User: A phenylalanine flanked by two glycines sits in a loop of this target, a DUF1905 domain-containing protein from Actinomycetes.

The target sequence is: MAGTGRSTAAGTRFEFEAELWRWQARTDSWVFLALPEQVSDEIADLPLPPAGFGSVKVAVTLGGSRWSTSIFPDAGRRTYVLPVKAAVRRAEKVDVGDVVRVGVETLG

The starting minibinder, 91 residues long, is: HLSLAERLRIIKQQILRQGREMLDDFGGIGSKKTDEIRKDLRSVLDAFEKGGFKGFKEQAAKLLKKHPESAFLAAVIKMTKQEIEERMMSQ

Computed backbone of the complex, before any changes:
């Protein structure tokens, strides 16, 4: 299960559980999950090139869904946060308050 | 060699580009909520170009007062301020 995700910056993989929560925007909400603090620290220590807003590009697996997105640091949580789009939530039948198992692979 | 005005314009353009890329990753191209935040980002950066940190702060306060329910906007504004600070300090 661990795979080869511990060896280098690109292709480094993590798996964790996280709760979906709401981040209010104007007329709609974004739904996010926070990566665990330990996973976030490991990602922050990877030798990745700097990206805008401190973001890291990742490939995400959640249930049967796979997609690419950016995660970005949230200073209040000391973690990265990851957006979970409505289409994914509908496909996986999950919503705010649910705990989901997430796979994340850094893309460099 | 660059004037202050030119430096502020370059910083604005760099942050706008990075912000659009980040927001497109989150909401996808054409998303209404992504478009709204992108417009807000431009407005605070336009204000920064015109009046420096004072201009940025004033426009940011206006947007946050108008949209007190938007924690996401507040986060983007805070991150934008940090990006400006980093680029102004890099020499």

How do the two meet?

Expert: All structures and binding effects here are model predictions, so experiments might show something different. That phenylalanine is target F53, and binder I15, Q18 and M22 in helix 1 and M79 and E83 in helix 4 gather around it. Binder F26 and F72 lie against target W30 and F32, while binder D25 forms a salt bridge with target K57. Both chains have an F72.

User: Is binding lost with binder substitution M79->A?

Expert: Yes, predicted binding declines sharply. From helix 4, the methionine rests against target F53 and F72, and with alanine the binder has no reliable placement. A methyl group probably cannot fill the space that the long, flexible side chain occupies beside those rings. The start remains the running best.

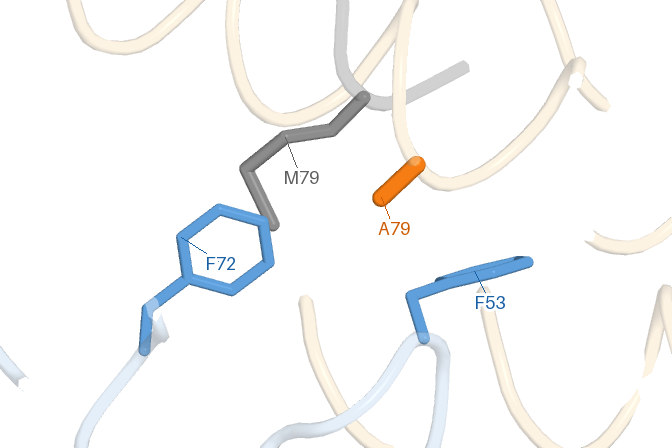
Binder M79->A near target F53 and F72, with the old side chain gray, the new one orange and target residues blue. Throughout, dashed lines are the polar contacts of just the one model drawn; the text goes by what most predictions agree on, which may be fewer bonds.

User: What is the verdict on G27->S together with K33->L?

Expert: Strongly detrimental in the prediction, so the pair is dropped. Binder G27, in a loop, has no consistent partner, while K33 in helix 2 lies against target W30 and hydrogen-bonds to the backbone of target S29. The mutant's position on the target is uncertain. Leucine cannot make that side-chain hydrogen bond, but this mutant alone cannot assign blame to either substitution.

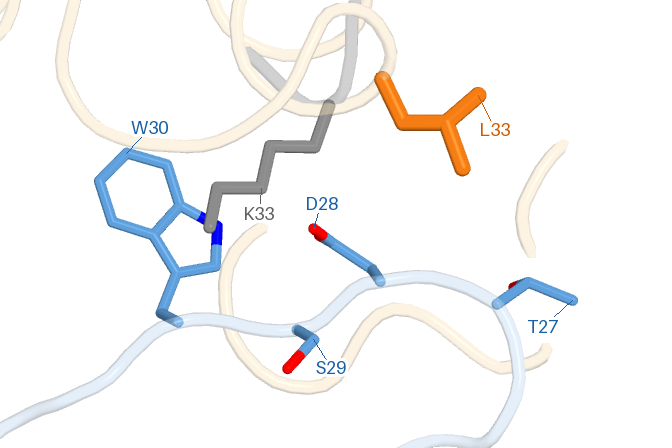
Binder K33->L beside target T27, D28, S29 and W30.

User: Relative to the running best, is the Q18->S mutant a tighter or a looser binder?

Expert: Much looser, as modelled, and it is set aside. The glutamine extends from helix 1 to target G52 and F53, whereas no dependable complex emerges with serine. Serine is also polar, but is probably too short to cover that loop.

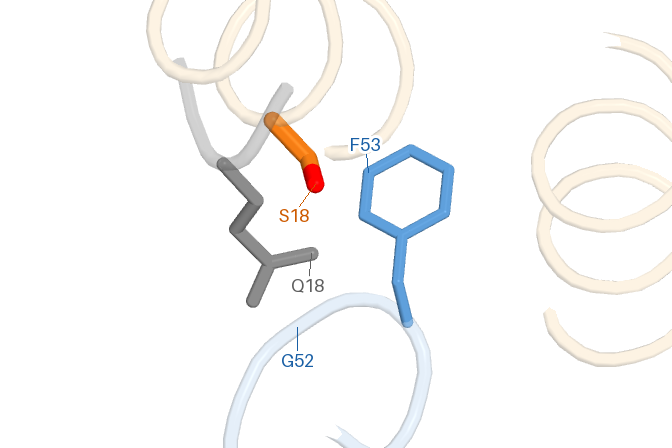
Binder Q18->S, overlaid on the earlier design's pose, with target G52 and F53.

User: Does K33->E cost any binding?

Expert: No, predicted binding is about preserved. Glutamate gives up the hydrogen bond to target S29 but still touches target W30. It also meets target A25, forms a salt bridge with target R26 and hydrogen-bonds to target T27, while binder F72 picks up target A25. This loop seems able to partner either charge. The new contacts bring no clear advantage, so K33 stays.

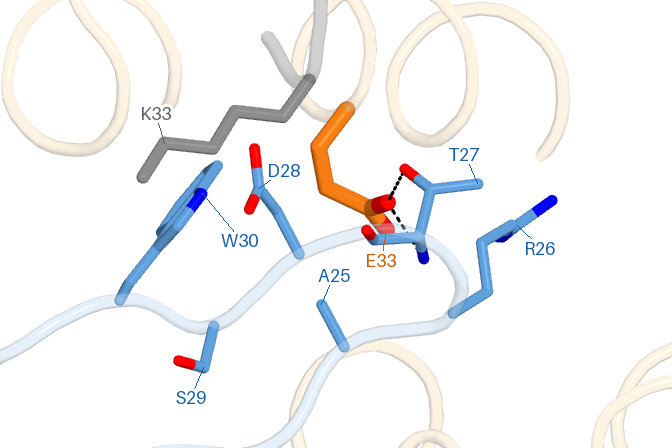
Binder K33->E with the target stretch from A25 to W30.

User: How do you judge F72->R in the binder?

Expert: Detrimental to computed binding, so phenylalanine is kept. This helix 4 ring nestles among target W23, W30 and F32, and its backbone hydrogen-bonds to that of target Q24. The arginine mutant cannot be placed with confidence. A flexible, charged side chain is likely a poor replacement within that aromatic cluster.

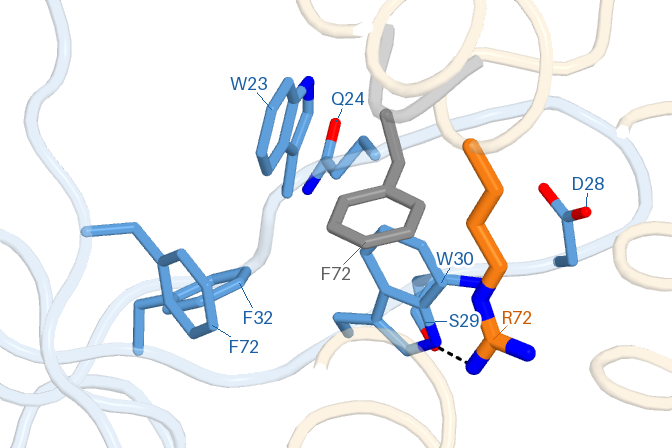
Binder F72->R among target W23, Q24, W30 and F32.

User: With I29->Q and A71->S together, is binding tighter or looser?

Expert: Tighter, by prediction, and this mutant becomes the running best. In helix 4, binder A71 has a backbone hydrogen bond to target Q24, whereas S71 hydrogen-bonds to target W23. Binder loop position 29 has no persistent contact before or after. The added hydroxyl is a plausible explanation, but the substitutions arrive together, so neither can take the credit.

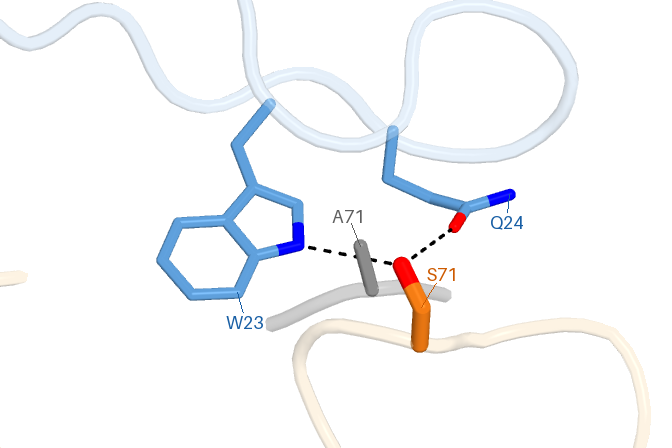
Binder A71->S next to target W23 and Q24.

User: Is binding lost on going on to S71->K?

Expert: Yes, it is expected to fall steeply, and serine stays. In place of a complex with a hydrogen bond to target W23, there is no trustworthy arrangement. Binder position 71 lies close to the target loop, where a long, charged lysine may not fit.

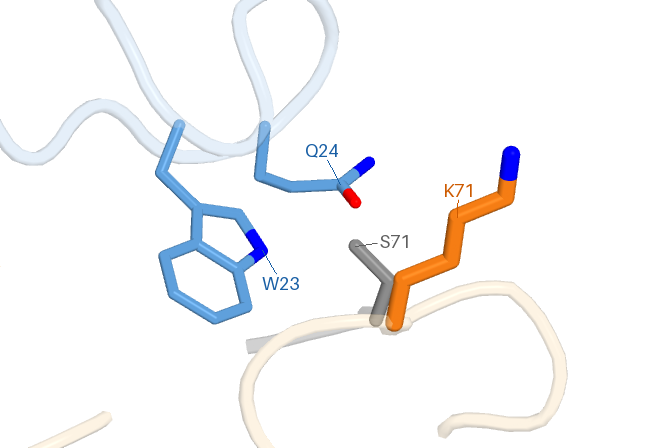
Binder S71->K, superimposed on the earlier design's pose, with target W23 and Q24.

User: And the verdict on R38->I?

Expert: Neutral, as predicted, and it is not carried forward. Neither arginine nor isoleucine at this helix 2 position keeps contact with the target, which probably explains why trading a charge for a branched hydrocarbon matters so little.

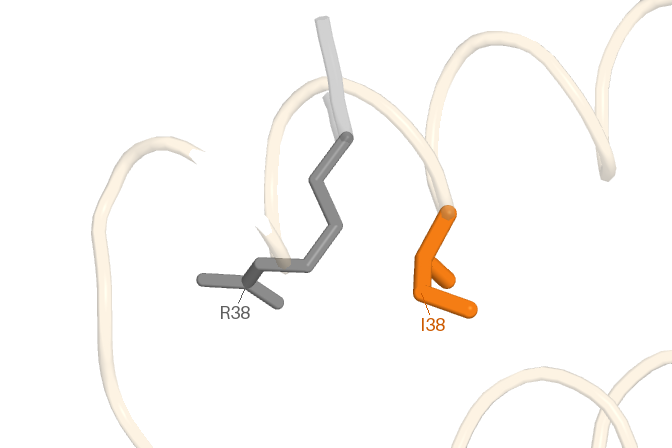
Binder R38->I, with the old binder laid onto the new pose and no target residue near enough to draw.

User: Does E83->F make a tighter or a looser binder than the running best?

Expert: A far looser one in the model, so it is rejected. The helix 4 glutamate leans on target F53 and hydrogen-bonds to its backbone, and the mutant finds no convincing fit. Another ring beside target F53 might look attractive, but phenylalanine has no side-chain oxygen to accept that bond, which may be the trouble.

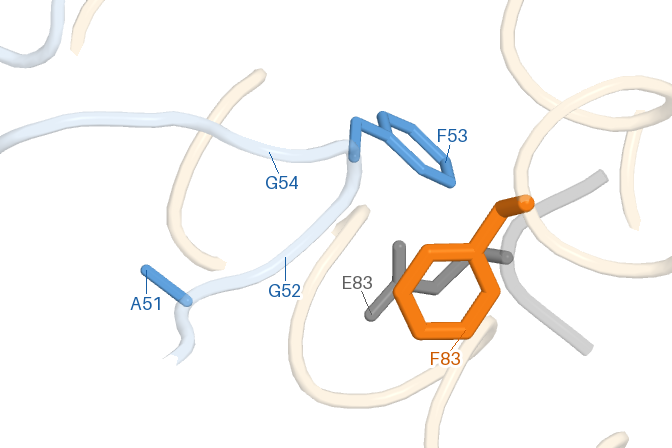
Binder E83->F at the target loop of A51, G52, F53 and G54.

User: Does binding suffer with M22->W?

Expert: Yes, the predicted loss is large, and methionine remains. Binder M22 reaches from helix 1 to target F53 and F72, while tryptophan leaves the binding mode unresolved. Methionine can bend to fit between aromatic rings, and a broad, rigid indole presumably cannot.

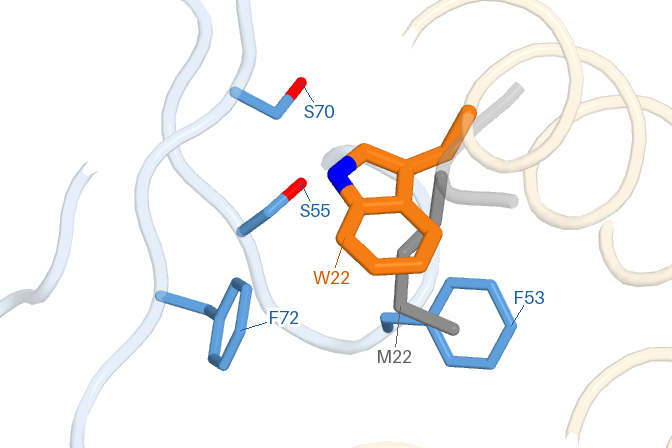
Binder M22->W with target F53, S55, S70 and F72.

User: What is the call on M79->I plus E83->R?

Expert: Highly detrimental, according to the prediction, and neither is kept. Both original residues touch target F53, with the glutamate also bonding to its backbone, and the double mutant has no reliable pose. Isoleucine branches near the helix backbone, and arginine replaces a hydrogen-bond acceptor with a donor. Either or both could be responsible.

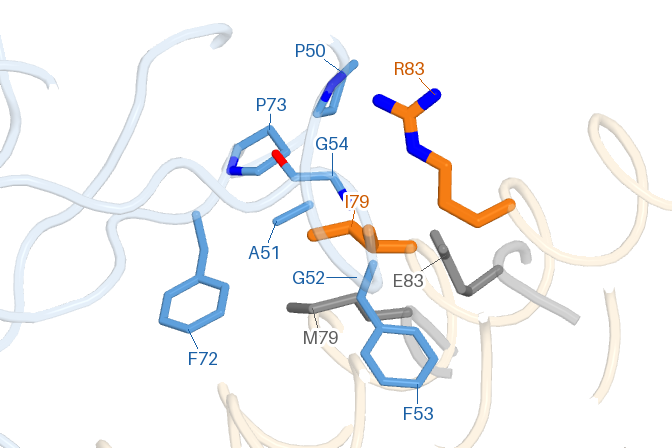
Binder E83->R and M79->I with target P50 through G54, F72 and P73.

User: Is the F26->Y mutant tighter or looser than the running best?

Expert: Looser, as computed, so F26 stays. This helix 1 phenylalanine sits against target W30, F32 and F72. Tyrosine retains those neighbors and adds target P83, so the contacts do not explain the decline. One possibility is that its hydroxyl is costly to bury in such nonpolar surroundings.

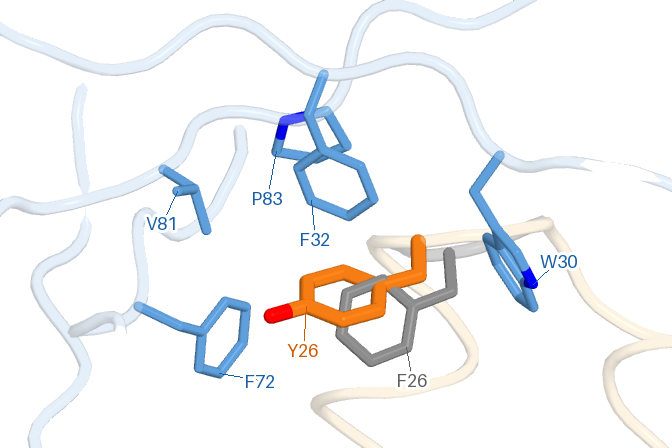
Binder F26->Y among target W30, F32, F72, V81 and P83.

User: Is binding lost with E83->L?

Expert: Yes, modelled binding drops heavily, and glutamate is retained. Its packing and hydrogen bond at target F53 give way to an uncertain complex. Leucine is smaller than phenylalanine yet also fares badly, which points toward loss of the carboxylate more than excess bulk.

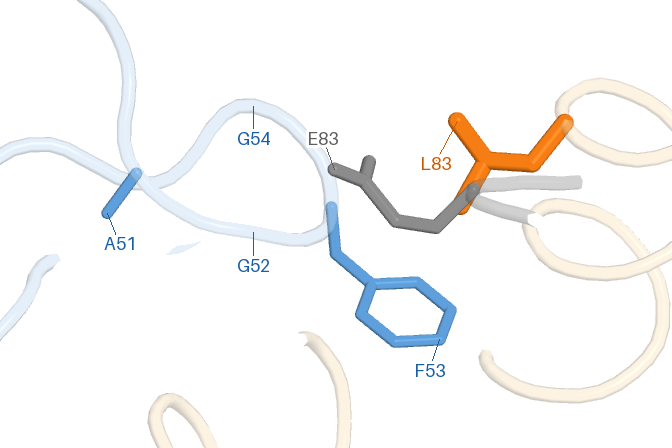
Binder E83->L beside target A51, G52, F53 and G54.

User: Your verdict on E69->H with M79->Y?

Expert: Very detrimental in the prediction, leaving the running best unchanged. Binder E69, in a loop, only grazes target Q24, while binder M79 presses on target F53. The mutant has no well-defined placement. Tyrosine might crowd the methionine's space, but its effect cannot be separated from the histidine's.

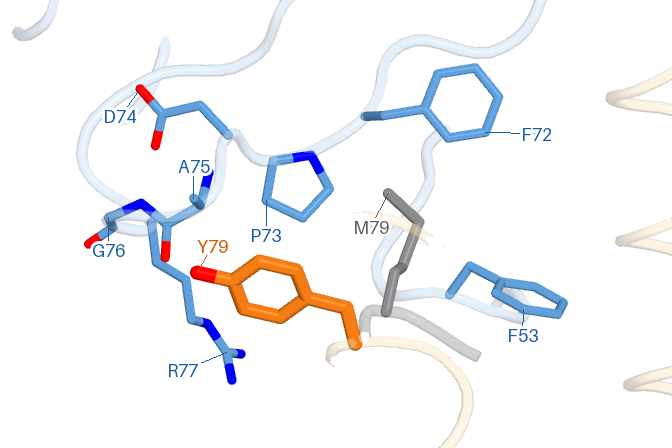
Binder M79->Y, overlaid on the earlier design's pose, near target F53 and F72 through R77.

User: Does binder F72->H tighten or loosen the interaction?

Expert: It is predicted to loosen it greatly, and is not adopted. Phenylalanine contacts target W23, W30 and F32, whereas histidine yields no credible complex. Histidine is aromatic, but smaller and more polar. Taken with the arginine mutant, this suggests that the cluster prefers a hydrophobic ring.

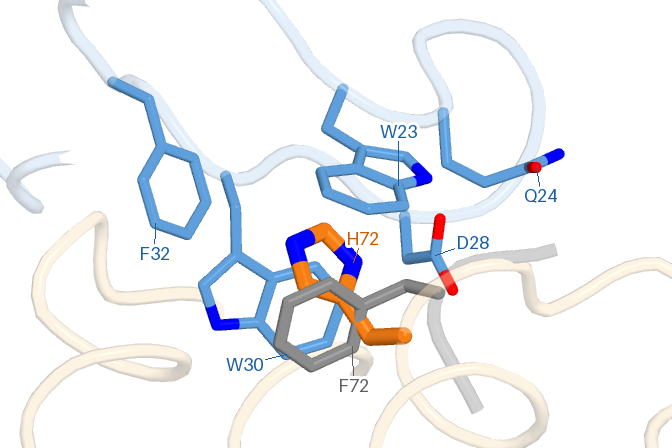
Binder F72->H, laid onto the earlier design's pose, with target W23, Q24, D28, W30 and F32.

User: Is binding lost with G27->S on its own?

Expert: No, there is a large predicted gain, and this becomes the running best. Glycine only brushes target K85, while serine hydrogen-bonds to it through both backbone and side chain. Elsewhere, binder E21 gains a salt bridge with target K57, and binder D25 gains a hydrogen bond to target T69 and contact with target F72, although binder F26 loses target W30.

The serine may anchor its loop and help seat helix 1. The result also casts suspicion on K33->L in the earlier pair, though that mutant lacked Q29 and S71.

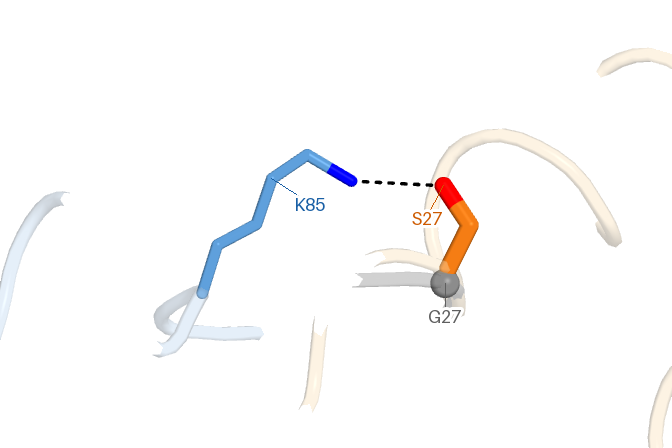
Binder G27->S beside target K85.

User: What is the verdict on Q18->W?

Expert: Severely detrimental, as modelled, so glutamine stays. In the running best it lies against target A51 and F53, and with tryptophan the binder cannot be positioned reliably. Since serine also does poorly, this spot seems to suit a slender side chain of intermediate size.

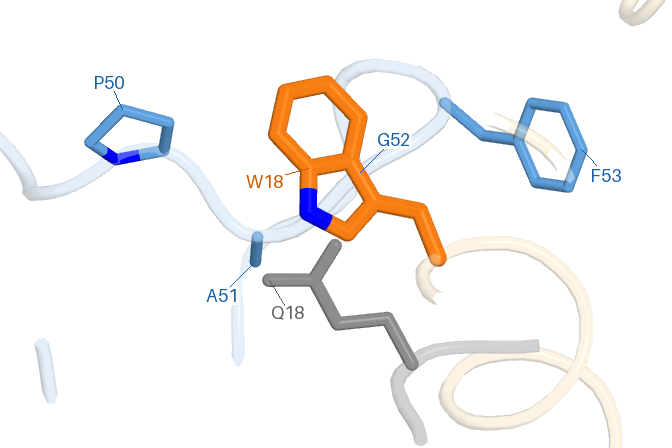
Binder Q18->W with target P50, A51, G52 and F53.

User: Relative to the running best, is S71->T tighter or looser?

Expert: Tighter in the prediction, making it the new running best. Threonine preserves serine's hydrogen bonds to target W23 and Q24 and adds packing against Q24. Binder F26 regains target W30, while binder K33 and E69 lose contact with target T27, and binder S70 loses its hydrogen bond to target D28. The extra methyl group probably improves the fit while leaving the hydroxyl in place.

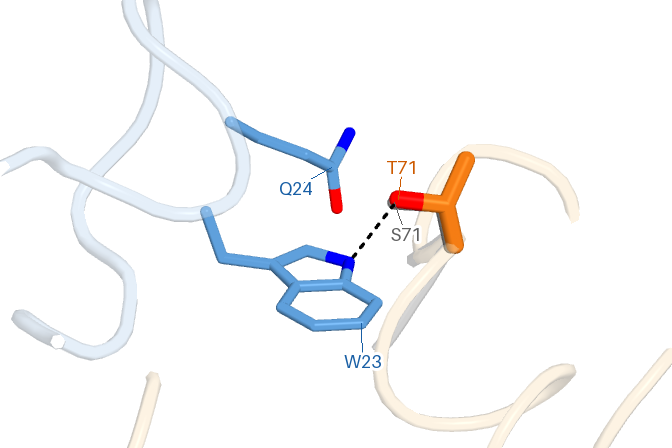
Binder S71->T next to target W23 and Q24.

User: Is binding lost when M22->Q and M79->F are combined?

Expert: Yes, computed binding falls a long way, and both methionines stay. Binder M22 touches target F53 and F72, and binder M79 touches target F53, but the mutant's contacts cannot be established. Glutamine brings polarity to a hydrophobic patch and phenylalanine brings rigidity, so either could disturb the fit.

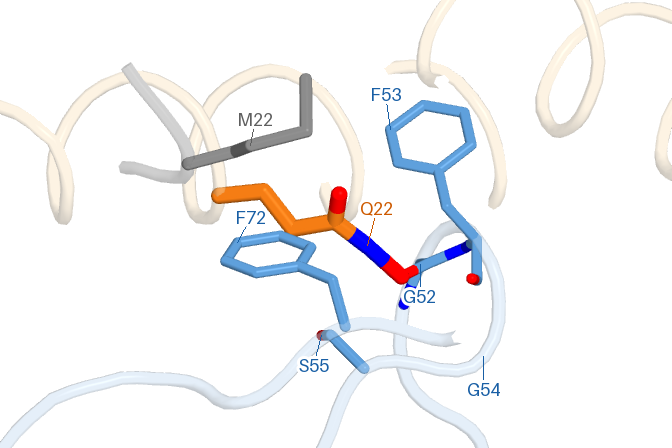
Binder M22->Q near target G52, F53, G54, S55 and F72.

User: Which design is best overall?

Expert: The one carrying I29->Q, G27->S and A71->T, the last by way of serine. It is predicted to bind far better than the start, with a confidently modelled interface. In this complex binder Q29 does have partners: it lies against target W30 and hydrogen-bonds to target R89 and the backbone of target V31 and V84.

Its sequence is: HLSLAERLRIIKQQILRQGREMLDDFSGQGSKKTDEIRKDLRSVLDAFEKGGFKGFKEQAAKLLKKHPESTFLAAVIKMTKQEIEERMMSQ

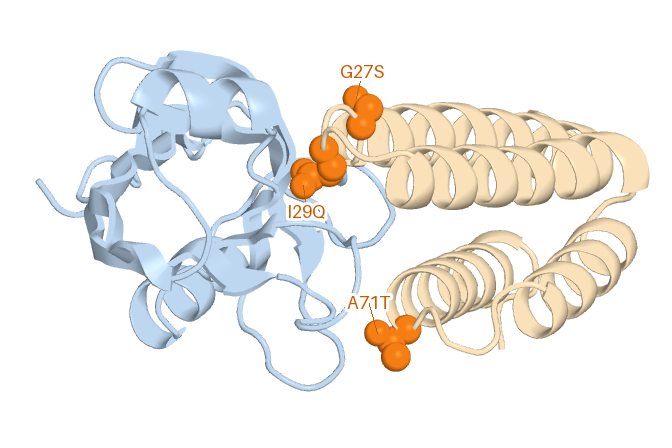
The whole final complex, with the target pale blue, the binder pale orange and side chains that differ from the start as orange spheres.

User: What does this target want from a binder?

Expert: The predictions favor closely fitted hydrophobic packing bordered by hydrogen bonds. Around target F53, that means flexible methionines at binder positions 22 and 79, a glutamine at 18, and a glutamate at 83 to engage the loop backbone. Against the aromatic surface around target W30 and F32, they favor phenylalanine at binder positions 26 and 72. Small hydroxyl side chains suit the borders, with binder S27 facing target K85 and binder T71 facing target W23 and Q24.

On the binder, glutamate at 33 and isoleucine at 38 appear tolerated without helping. The predictions argue against shrinking 18 or 79, putting tryptophan at 18 or 22, making 26 or 72 more polar, placing a long lysine at 71, or exchanging the carboxylate at 83 for a hydrophobic side chain.